Student: The target is an FeS cluster biogenesis domain-containing protein from Clostridia.

Target sequence: MKVIASREAIEYLKDYLKDKEKNAVRFQLCEVCCGTAEMEMVYDRQKDDDECYELEGIKFVASKDFSFLVGNVYIEKTEHGVDIKKNYNY

Starting minibinder: HNRSAFTEEYLVEILRILIKMVEKEVPGSKELIKEAKKVIDIVENVEDKYYSKDEKQAMLMKAILLLVRALNAQ

A model of the two together, with the target as the first chain:
């Protein structure tokens, strides 16, 4: 699991998460709606069985069983927060 | 909270990598590997009228998670 983020996305996440109890960014399997498997990004606490990738003090986490599937993730700043994009060049 | 869909091509590639890793590292994995290879064959060669895209993706995800769990038990 590796995370790449624009400078703007990093600064947004640092500011947003600094006072949060759920101060990690979790990648997880979305509950399948409409039959397509999706990765979603949520805010959560780091758990004991997580793999963690740290980028400039921001913790990105996924369960041990899911982290292999996460692969490379790009995070971009949007008008309303941040968005994720999967990188399929493994 | 954003989402990114897994493509079929990505899932097939991941499953092929996992098959190679499990073959090398997990003793007694012959039947697990055989079933995973069947899933790839179905996804690549069987028409959507017999297995929908959603069914194919569910089969790929199940196979991937089984192989990952086998590796993590080592």
């Amino acid at each position: 699991m590796k995370v790449i983020a624009s400078r703007e996305a990093i600064e947004y996440l640092k500011d947003y998460l600094k006072d949060k109890e759920k101060n990690a960014v979790r990648f997880q399997l979305c509950e399948v709606c409409c039959g397509t498997a999706e990765m979603e990004m949520v805010y959560d606490r780091q758990k004991d069985d997580d793999e963690c990738y740290e980028l400039e003090g921001i913790k990105f986490v996924a369960s041990k069983d899911f982290s292999f599937l996460v692969g490379n993730v790009y995070i971009e700043k949007t008008e309303h927060g941040v968005d994720i994009k999967k990188n399929y060049n493994y | 909270h954003n989402r990114s869909a897994f493509t079929e091509e990505y899932l097939v590639e991941i499953l092929r990598i996992l098959i190679k890793m499990v073959e090398k590292e997990v003793p007694g994995s012959k039947e697990l590997i055989k079933e995973a290879k069947k899933v790839i064959d179905i996804v690549e060669n069987v028409e959507d009228k017999y297995y929908s895209k959603d069914e194919k993706q569910a089969m790929l995800m199940k196979a991937i998670l089984l192989l990952v769990r086998a590796l993590n038990a080592q």

Every structure and binding outcome here is computed, not measured.

Binder Ser4 makes a backbone hydrogen bond with target Met39 and rests against target Ile84. Does Ser4→Pro damage predicted binding?

Tutor: It does; binding suffers, so the start remains the working design. Pro4 keeps both contacts, but binder Asn2 and Ala5 lose hydrogen bonds to target Met41 and Tyr88, with Asn2 turning toward Asp83 and Ile84. Proline's rigid ring probably distorts this short strand.

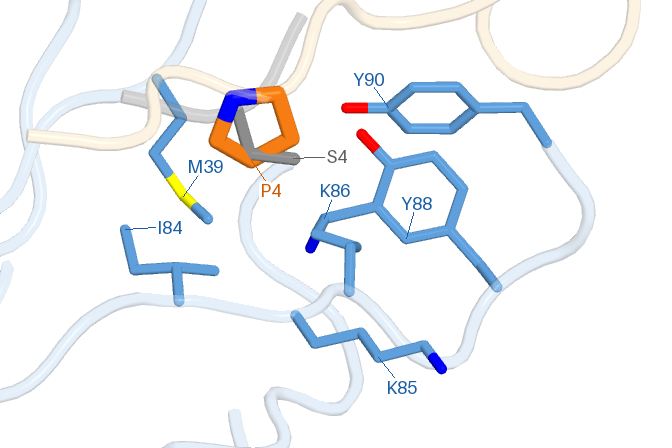
Ser4→Pro beside target Met39 and Ile84, with the old side chain gray, the new one orange and target residues blue. Only one of the repeated predictions is pictured each time, with dashes for its possible hydrogen bonds; the text counts only contacts that most of the models share.

Student: Binder Phe6 nestles among target Ala37, Met39, Phe66 and Leu69, and Val68 touches target Asp65. Is Phe6→Trp/Val68→Tyr predicted to be better, worse or the same?

Tutor: Far worse, and no reliable complex emerges. Both replacements are bulkier, so crowding is plausible, though either could be responsible.

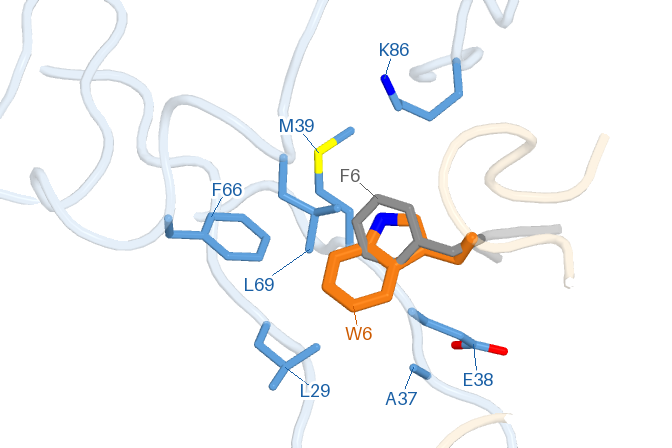
Phe6→Trp laid onto the earlier design's pose, near target Met39, Phe66 and Leu69.

Student: Binder Asp54 lies against target Gly35, and Arg69 forms a salt bridge with target Asp65. Judge Asp54→Arg/Arg69→Asn: does predicted binding drop?

Tutor: No, it holds about steady, and the working design stays. Arg54 hydrogen-bonds to the backbone of target Cys34, while Asn69 has no lasting contact. The salt bridge may be dispensable, or the new bond may offset its loss.

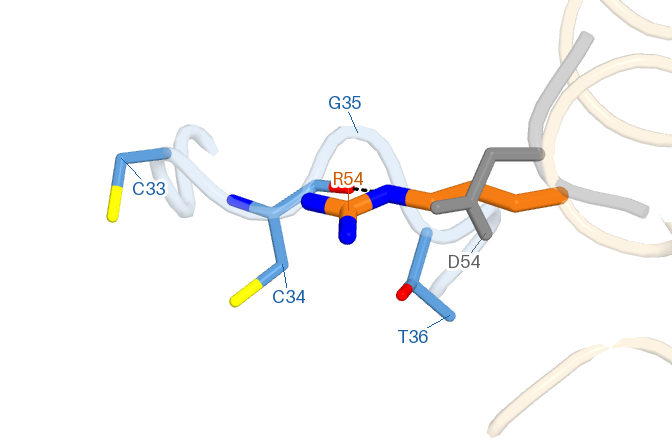
Asp54→Arg near target Cys34 and Gly35.

Student: Binder Ile14 sits on target Phe68 and Leu69. Assess whether Ile14→Lys damages predicted binding.

Tutor: It doesn't; binding improves, and this mutant becomes the working design. Lys14 keeps both contacts and adds a hydrogen bond to the Phe68 backbone. Lysine likely suits this spot because its hydrocarbon stem covers nonpolar groups while its amine can reach a carbonyl.

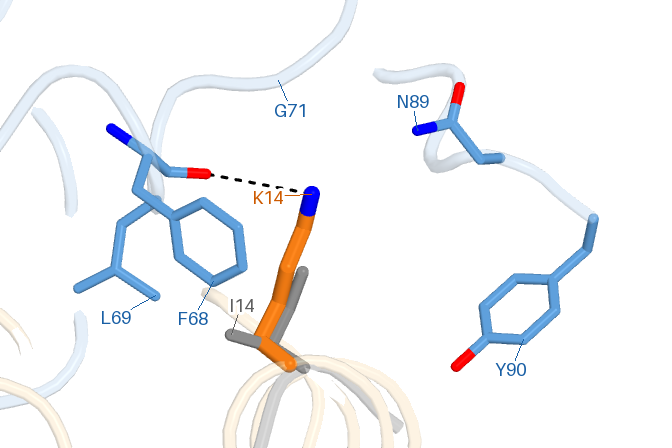
Ile14→Lys beside target Phe68 and Leu69.

Student: Next to that lysine, binder Glu13 only grazes target Asn89 and Tyr90. How is Glu13→Arg/Lys14→Thr expected to compare with the working design?

Tutor: Worse, so Lys14 stays. Arg13 just brushes Asn89, and Thr14 retains Phe68 but loses Leu69 and the hydrogen bond. Threonine is probably too short, although the charge reversal at 13 could contribute.

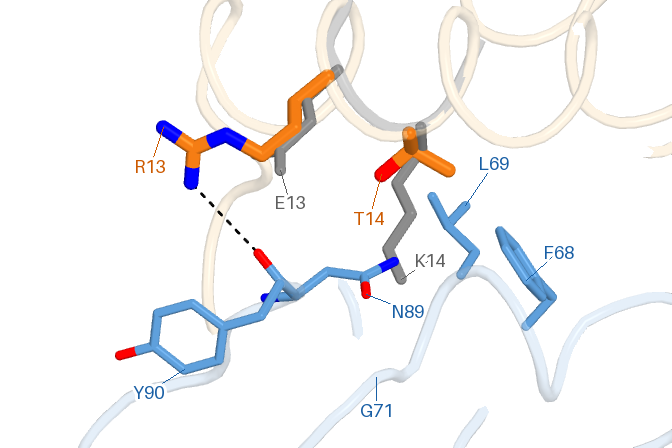
Glu13→Arg/Lys14→Thr near target Phe68, Leu69 and Asn89.

Student: Binder Asn2 leans on target Met41 and pairs with its backbone. With Asn2→Phe, does modelled binding drop?

Tutor: Yes, it drops. Phe2 keeps those contacts and adds target Val82, while binder Phe6 slips off target Glu38. The contacts don't clearly explain the decline.

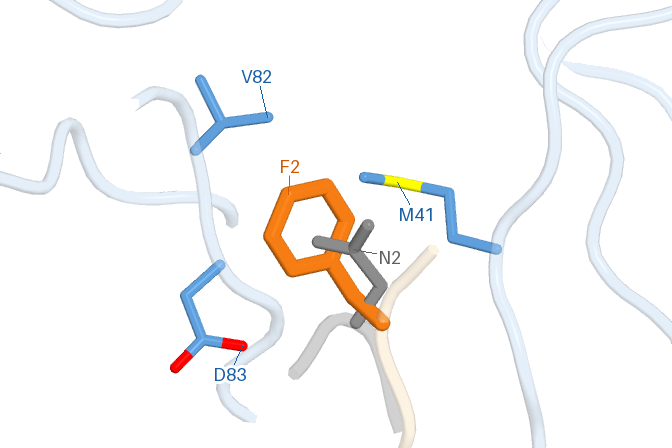
Asn2→Phe beside target Met41 and Val82.

Student: Binder Phe6 still fills its hydrophobic pocket, and Gln57 touches target Ala37. Does Phe6→Leu/Gln57→Leu harm predicted binding?

Tutor: It doesn't; binding improves, and both changes enter the working design. Leu6 keeps its backbone bond to Ala37 and contacts with target Met39 and Phe66. Binder Leu11 now meets target Leu69, and Leu57 lies on target Gly35 and Thr36. The leucines may let the surfaces settle together better, but neither can be credited alone.

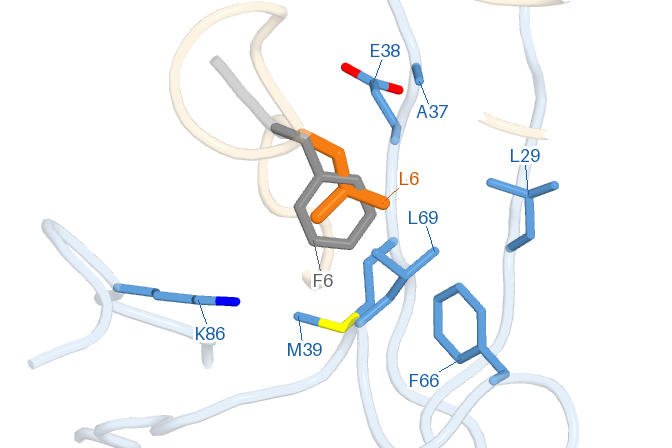
Phe6→Leu among target Ala37, Met39, Phe66 and Leu69.

Student: Binder Ser4 still touches target Met39 and Ile84, while Lys49 has no stable partner on the target. Is Ser4→Val/Lys49→Glu predicted to be better, worse or the same?

Tutor: Better, and both are carried forward. Val4 keeps the backbone bond and fits against target Met39, Ile84, Lys85 and Lys86, and binder Arg3 gains a salt bridge with target Glu40. Valine favors strands and offers more nonpolar surface, a likely explanation, though Glu49 could help without making contact.

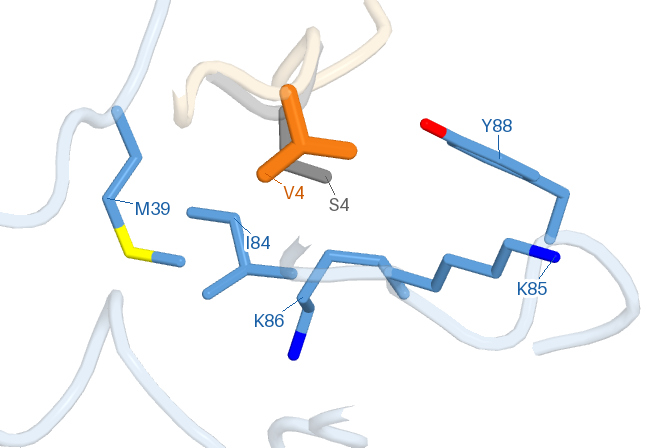
Ser4→Val beside target Met39, Ile84, Lys85 and Lys86.

Student: Take that valine together with binder Leu65, which rests on target Asp65. Judge Val4→Ser/Leu65→Glu: does predicted binding fall?

Tutor: Yes, sharply. Ser4 hydrogen-bonds to target Asn87, but of valine's packing partners it keeps only Ile84. Glu65 loses contact, perhaps repelled by the aspartate. Both effects may count.

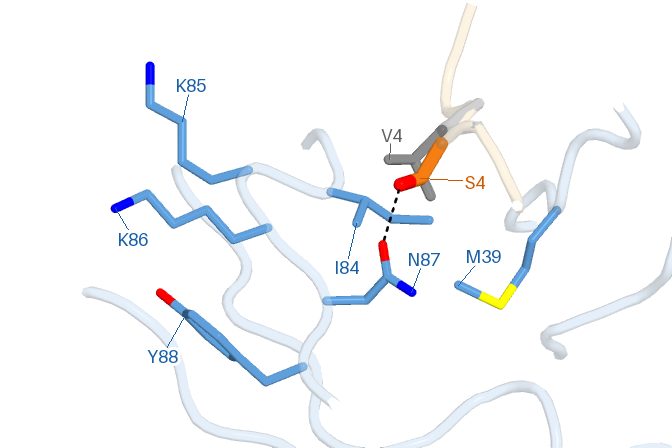
Val4→Ser near target Met39, Ile84 and Asn87.

Student: Binder Leu6 sits against target Ala37, Met39 and Phe66, whereas Glu9 makes no persistent contact. Assess whether Leu6→Gln/Glu9→Thr damages modelled binding.

Tutor: It does, severely, leaving no trustworthy pose. Burying a polar amide in a greasy pocket is the likelier cause, though threonine could also unsettle the binder's first helix.

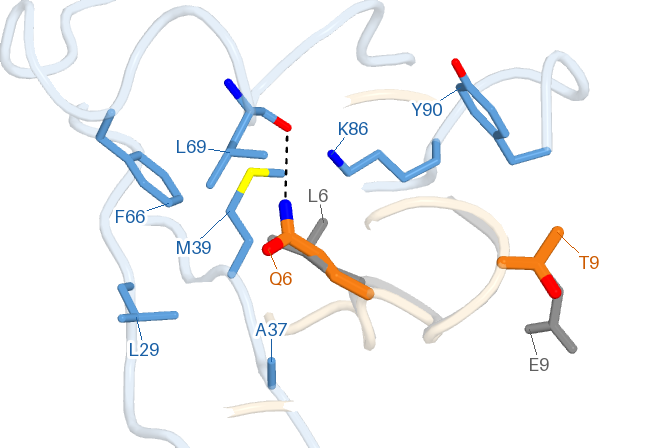
Leu6→Gln/Glu9→Thr with target Ala37, Met39 and Phe66.

Student: Binder Asn2 pairs with target Met41, and Arg3 forms salt bridges with target Glu38 and Glu40. What is the prediction for Asn2→Lys/Arg3→Glu: better, worse or the same?

Tutor: Much worse. Glu3 puts a negative charge beside both glutamates, and Lys2 loses the backbone pairing and hardly reaches the target. Repulsion plausibly pries this end of the strand away, though the lysine may share the blame.

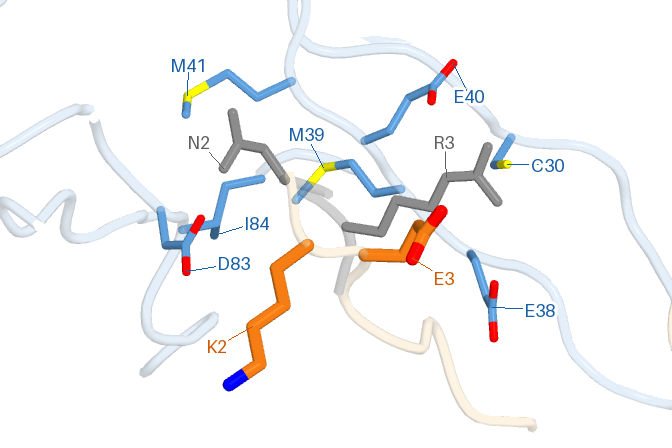
Asn2→Lys/Arg3→Glu near target Glu38, Glu40 and Met41.

Student: Binder Leu18 touches target Phe68, and Leu57 covers target Gly35 and Thr36. Does expected binding drop with Leu18→Tyr/Leu57→Ile?

Tutor: Yes, steeply. Ile57 adds target Val32, but Tyr18 only skims Phe68, which now meets the binder's third helix. Binder Leu11 and Lys14 lose their packing on the Phe68 and Leu69 patch. The larger tyrosine may disrupt that fit, but its effect isn't isolated.

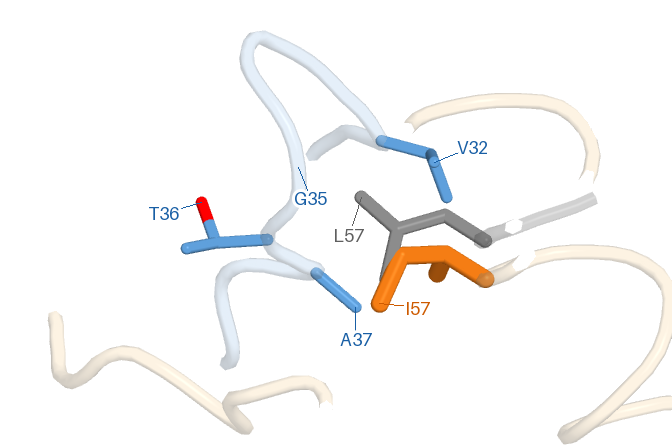
Leu57→Ile beside target Val32, Gly35 and Thr36.

Student: Binder Val4 lies against target Met39 and Ile84 through Lys86, and Glu9 remains without a partner. Does Val4→Met/Glu9→Arg hurt predicted binding?

Tutor: It doesn't; binding is roughly stable, and the working design stands. Met4 keeps the backbone bond and trades packing on Met39 for target Asn87, while Arg9 finds no steady contact. Position 4 seems to have room for a flexible nonpolar chain.

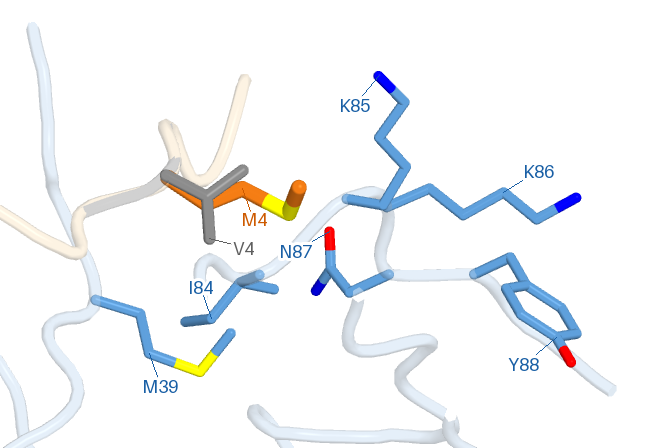
Val4→Met near target Met39, Ile84, Lys86 and Asn87.

Student: Binder Tyr10 hydrogen-bonds to target Lys86 and the Leu69 backbone, and rests against Lys86 and Tyr90. Is Tyr10→Arg predicted to be better, worse or the same?

Tutor: Far worse. Arg10 loses all of those contacts and merely brushes target Asn89, while binder Leu11 leaves Leu69. Tyrosine's ring probably positions its hydroxyl for bonding, whereas arginine is floppy and may be repelled by Lys86.

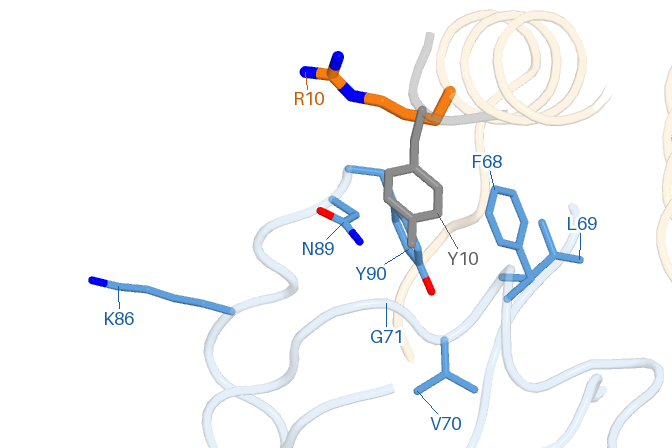
Tyr10→Arg near target Leu69, Lys86, Asn89 and Tyr90.

Student: Binder Leu6 occupies the pocket by target Met39 and Phe66, and Thr7 has no lasting contact. Judge Leu6→Glu/Thr7→Gly: does computed binding drop?

Tutor: Yes, drastically, with no dependable placement on the target. Burying a charge would be costly, and glycine may also loosen the loop.

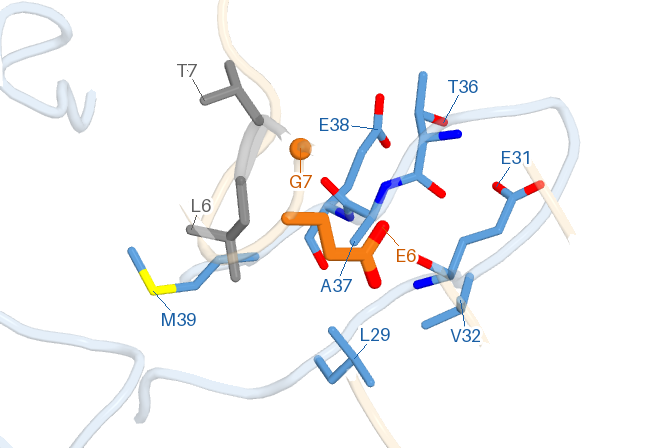
Leu6→Glu/Thr7→Gly laid onto the earlier design's pose, near target Ala37, Glu38 and Met39.

Student: Pair that same Leu6 with binder Ile17, which touches target Phe68. Assess whether Leu6→Val/Ile17→Gly damages predicted binding.

Tutor: It does, badly. Val6 keeps the backbone bond to target Ala37 but no longer reaches Phe66, and Gly17 loses Phe68. Both changes remove nonpolar surface, and glycine tends to weaken helices, so either may matter.

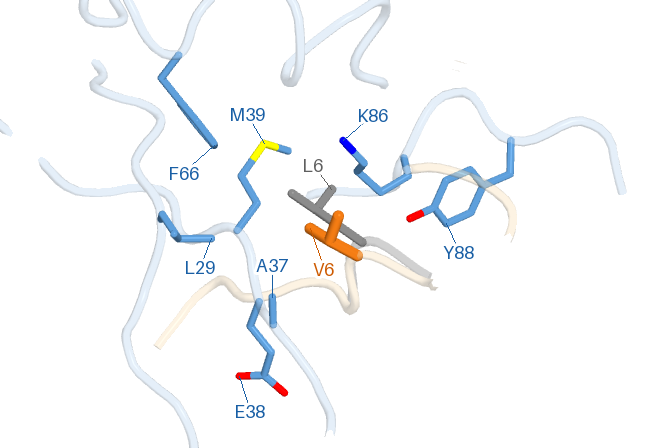
Leu6→Val beside target Ala37, Met39 and Phe66.

Student: Binder Val4 contacts target Met39 and Ile84 through Lys86, and Leu57 contacts target Gly35 and Thr36. How is Val4→Ile/Leu57→Phe predicted to compare?

Tutor: Worse. Ile4 loses Lys85, and Phe57 shifts from its former partners to target Ala37. The extra bulk may fit less well at either site.

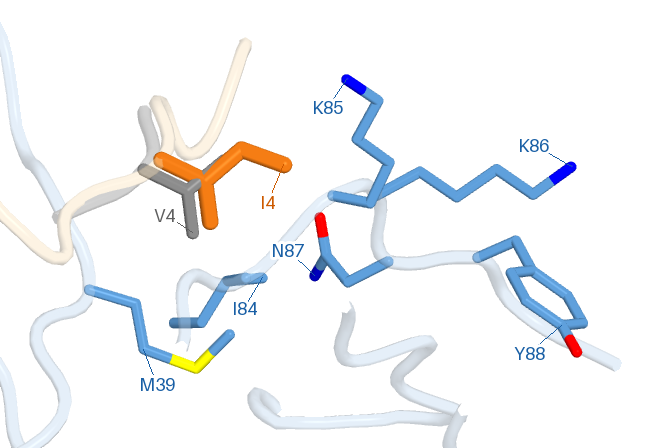
Val4→Ile near target Met39, Ile84, Lys85 and Lys86.

Student: Which design is best overall?

Tutor: The working design, carrying Ser4→Val/Phe6→Leu/Ile14→Lys/Lys49→Glu/Gln57→Leu. It is predicted to bind far better than the start, with a confidently modelled interface.

Final sequence: HNRVALTEEYLVEKLRILIKMVEKEVPGSKELIKEAKKVIDIVENVEDEYYSKDEKLAMLMKAILLLVRALNAQ

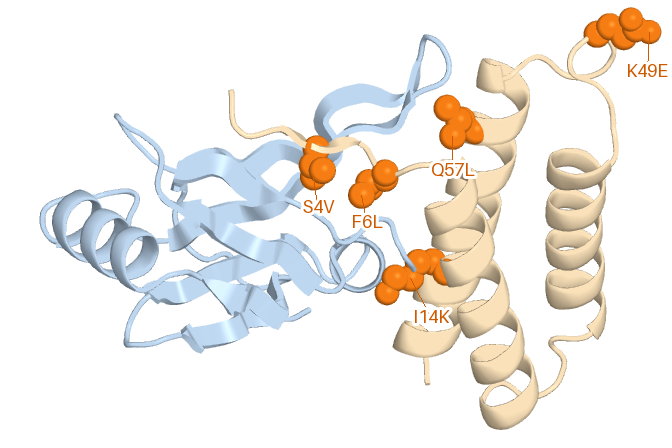
The whole final complex, with the target pale blue, the binder pale orange and side chains that differ from the start as orange spheres.

Student: What does this target want from a binder?

Tutor: The predictions favor backbone pairing of binder positions 2, 4 and 6 with target Met41, Met39 and Ala37. Along that stretch they favor a positive side chain at 3 facing target Glu38 and Glu40, valine or perhaps methionine at 4, and leucine at 6 reaching target Phe66.

They also favor tyrosine at 10, linking target Leu69 and Lys86, and nonpolar cover for target Phe68 and Leu69 from binder Leu11, Ile17, Leu18, Met21, Met61 and Ile64. Lysine suits position 14, although its hydrogen bond is absent from the final model. Binder Leu57 covers target Gly35 and Thr36, and Leu65 meets target Asp65.

The single changes argue against phenylalanine at 2, proline at 4 and arginine at 10. The paired changes argue, less certainly, against acidic residues at 3 or 65, polar, shorter or oversized residues at 6, glycine at 17, and aromatic bulk at 18 or 57.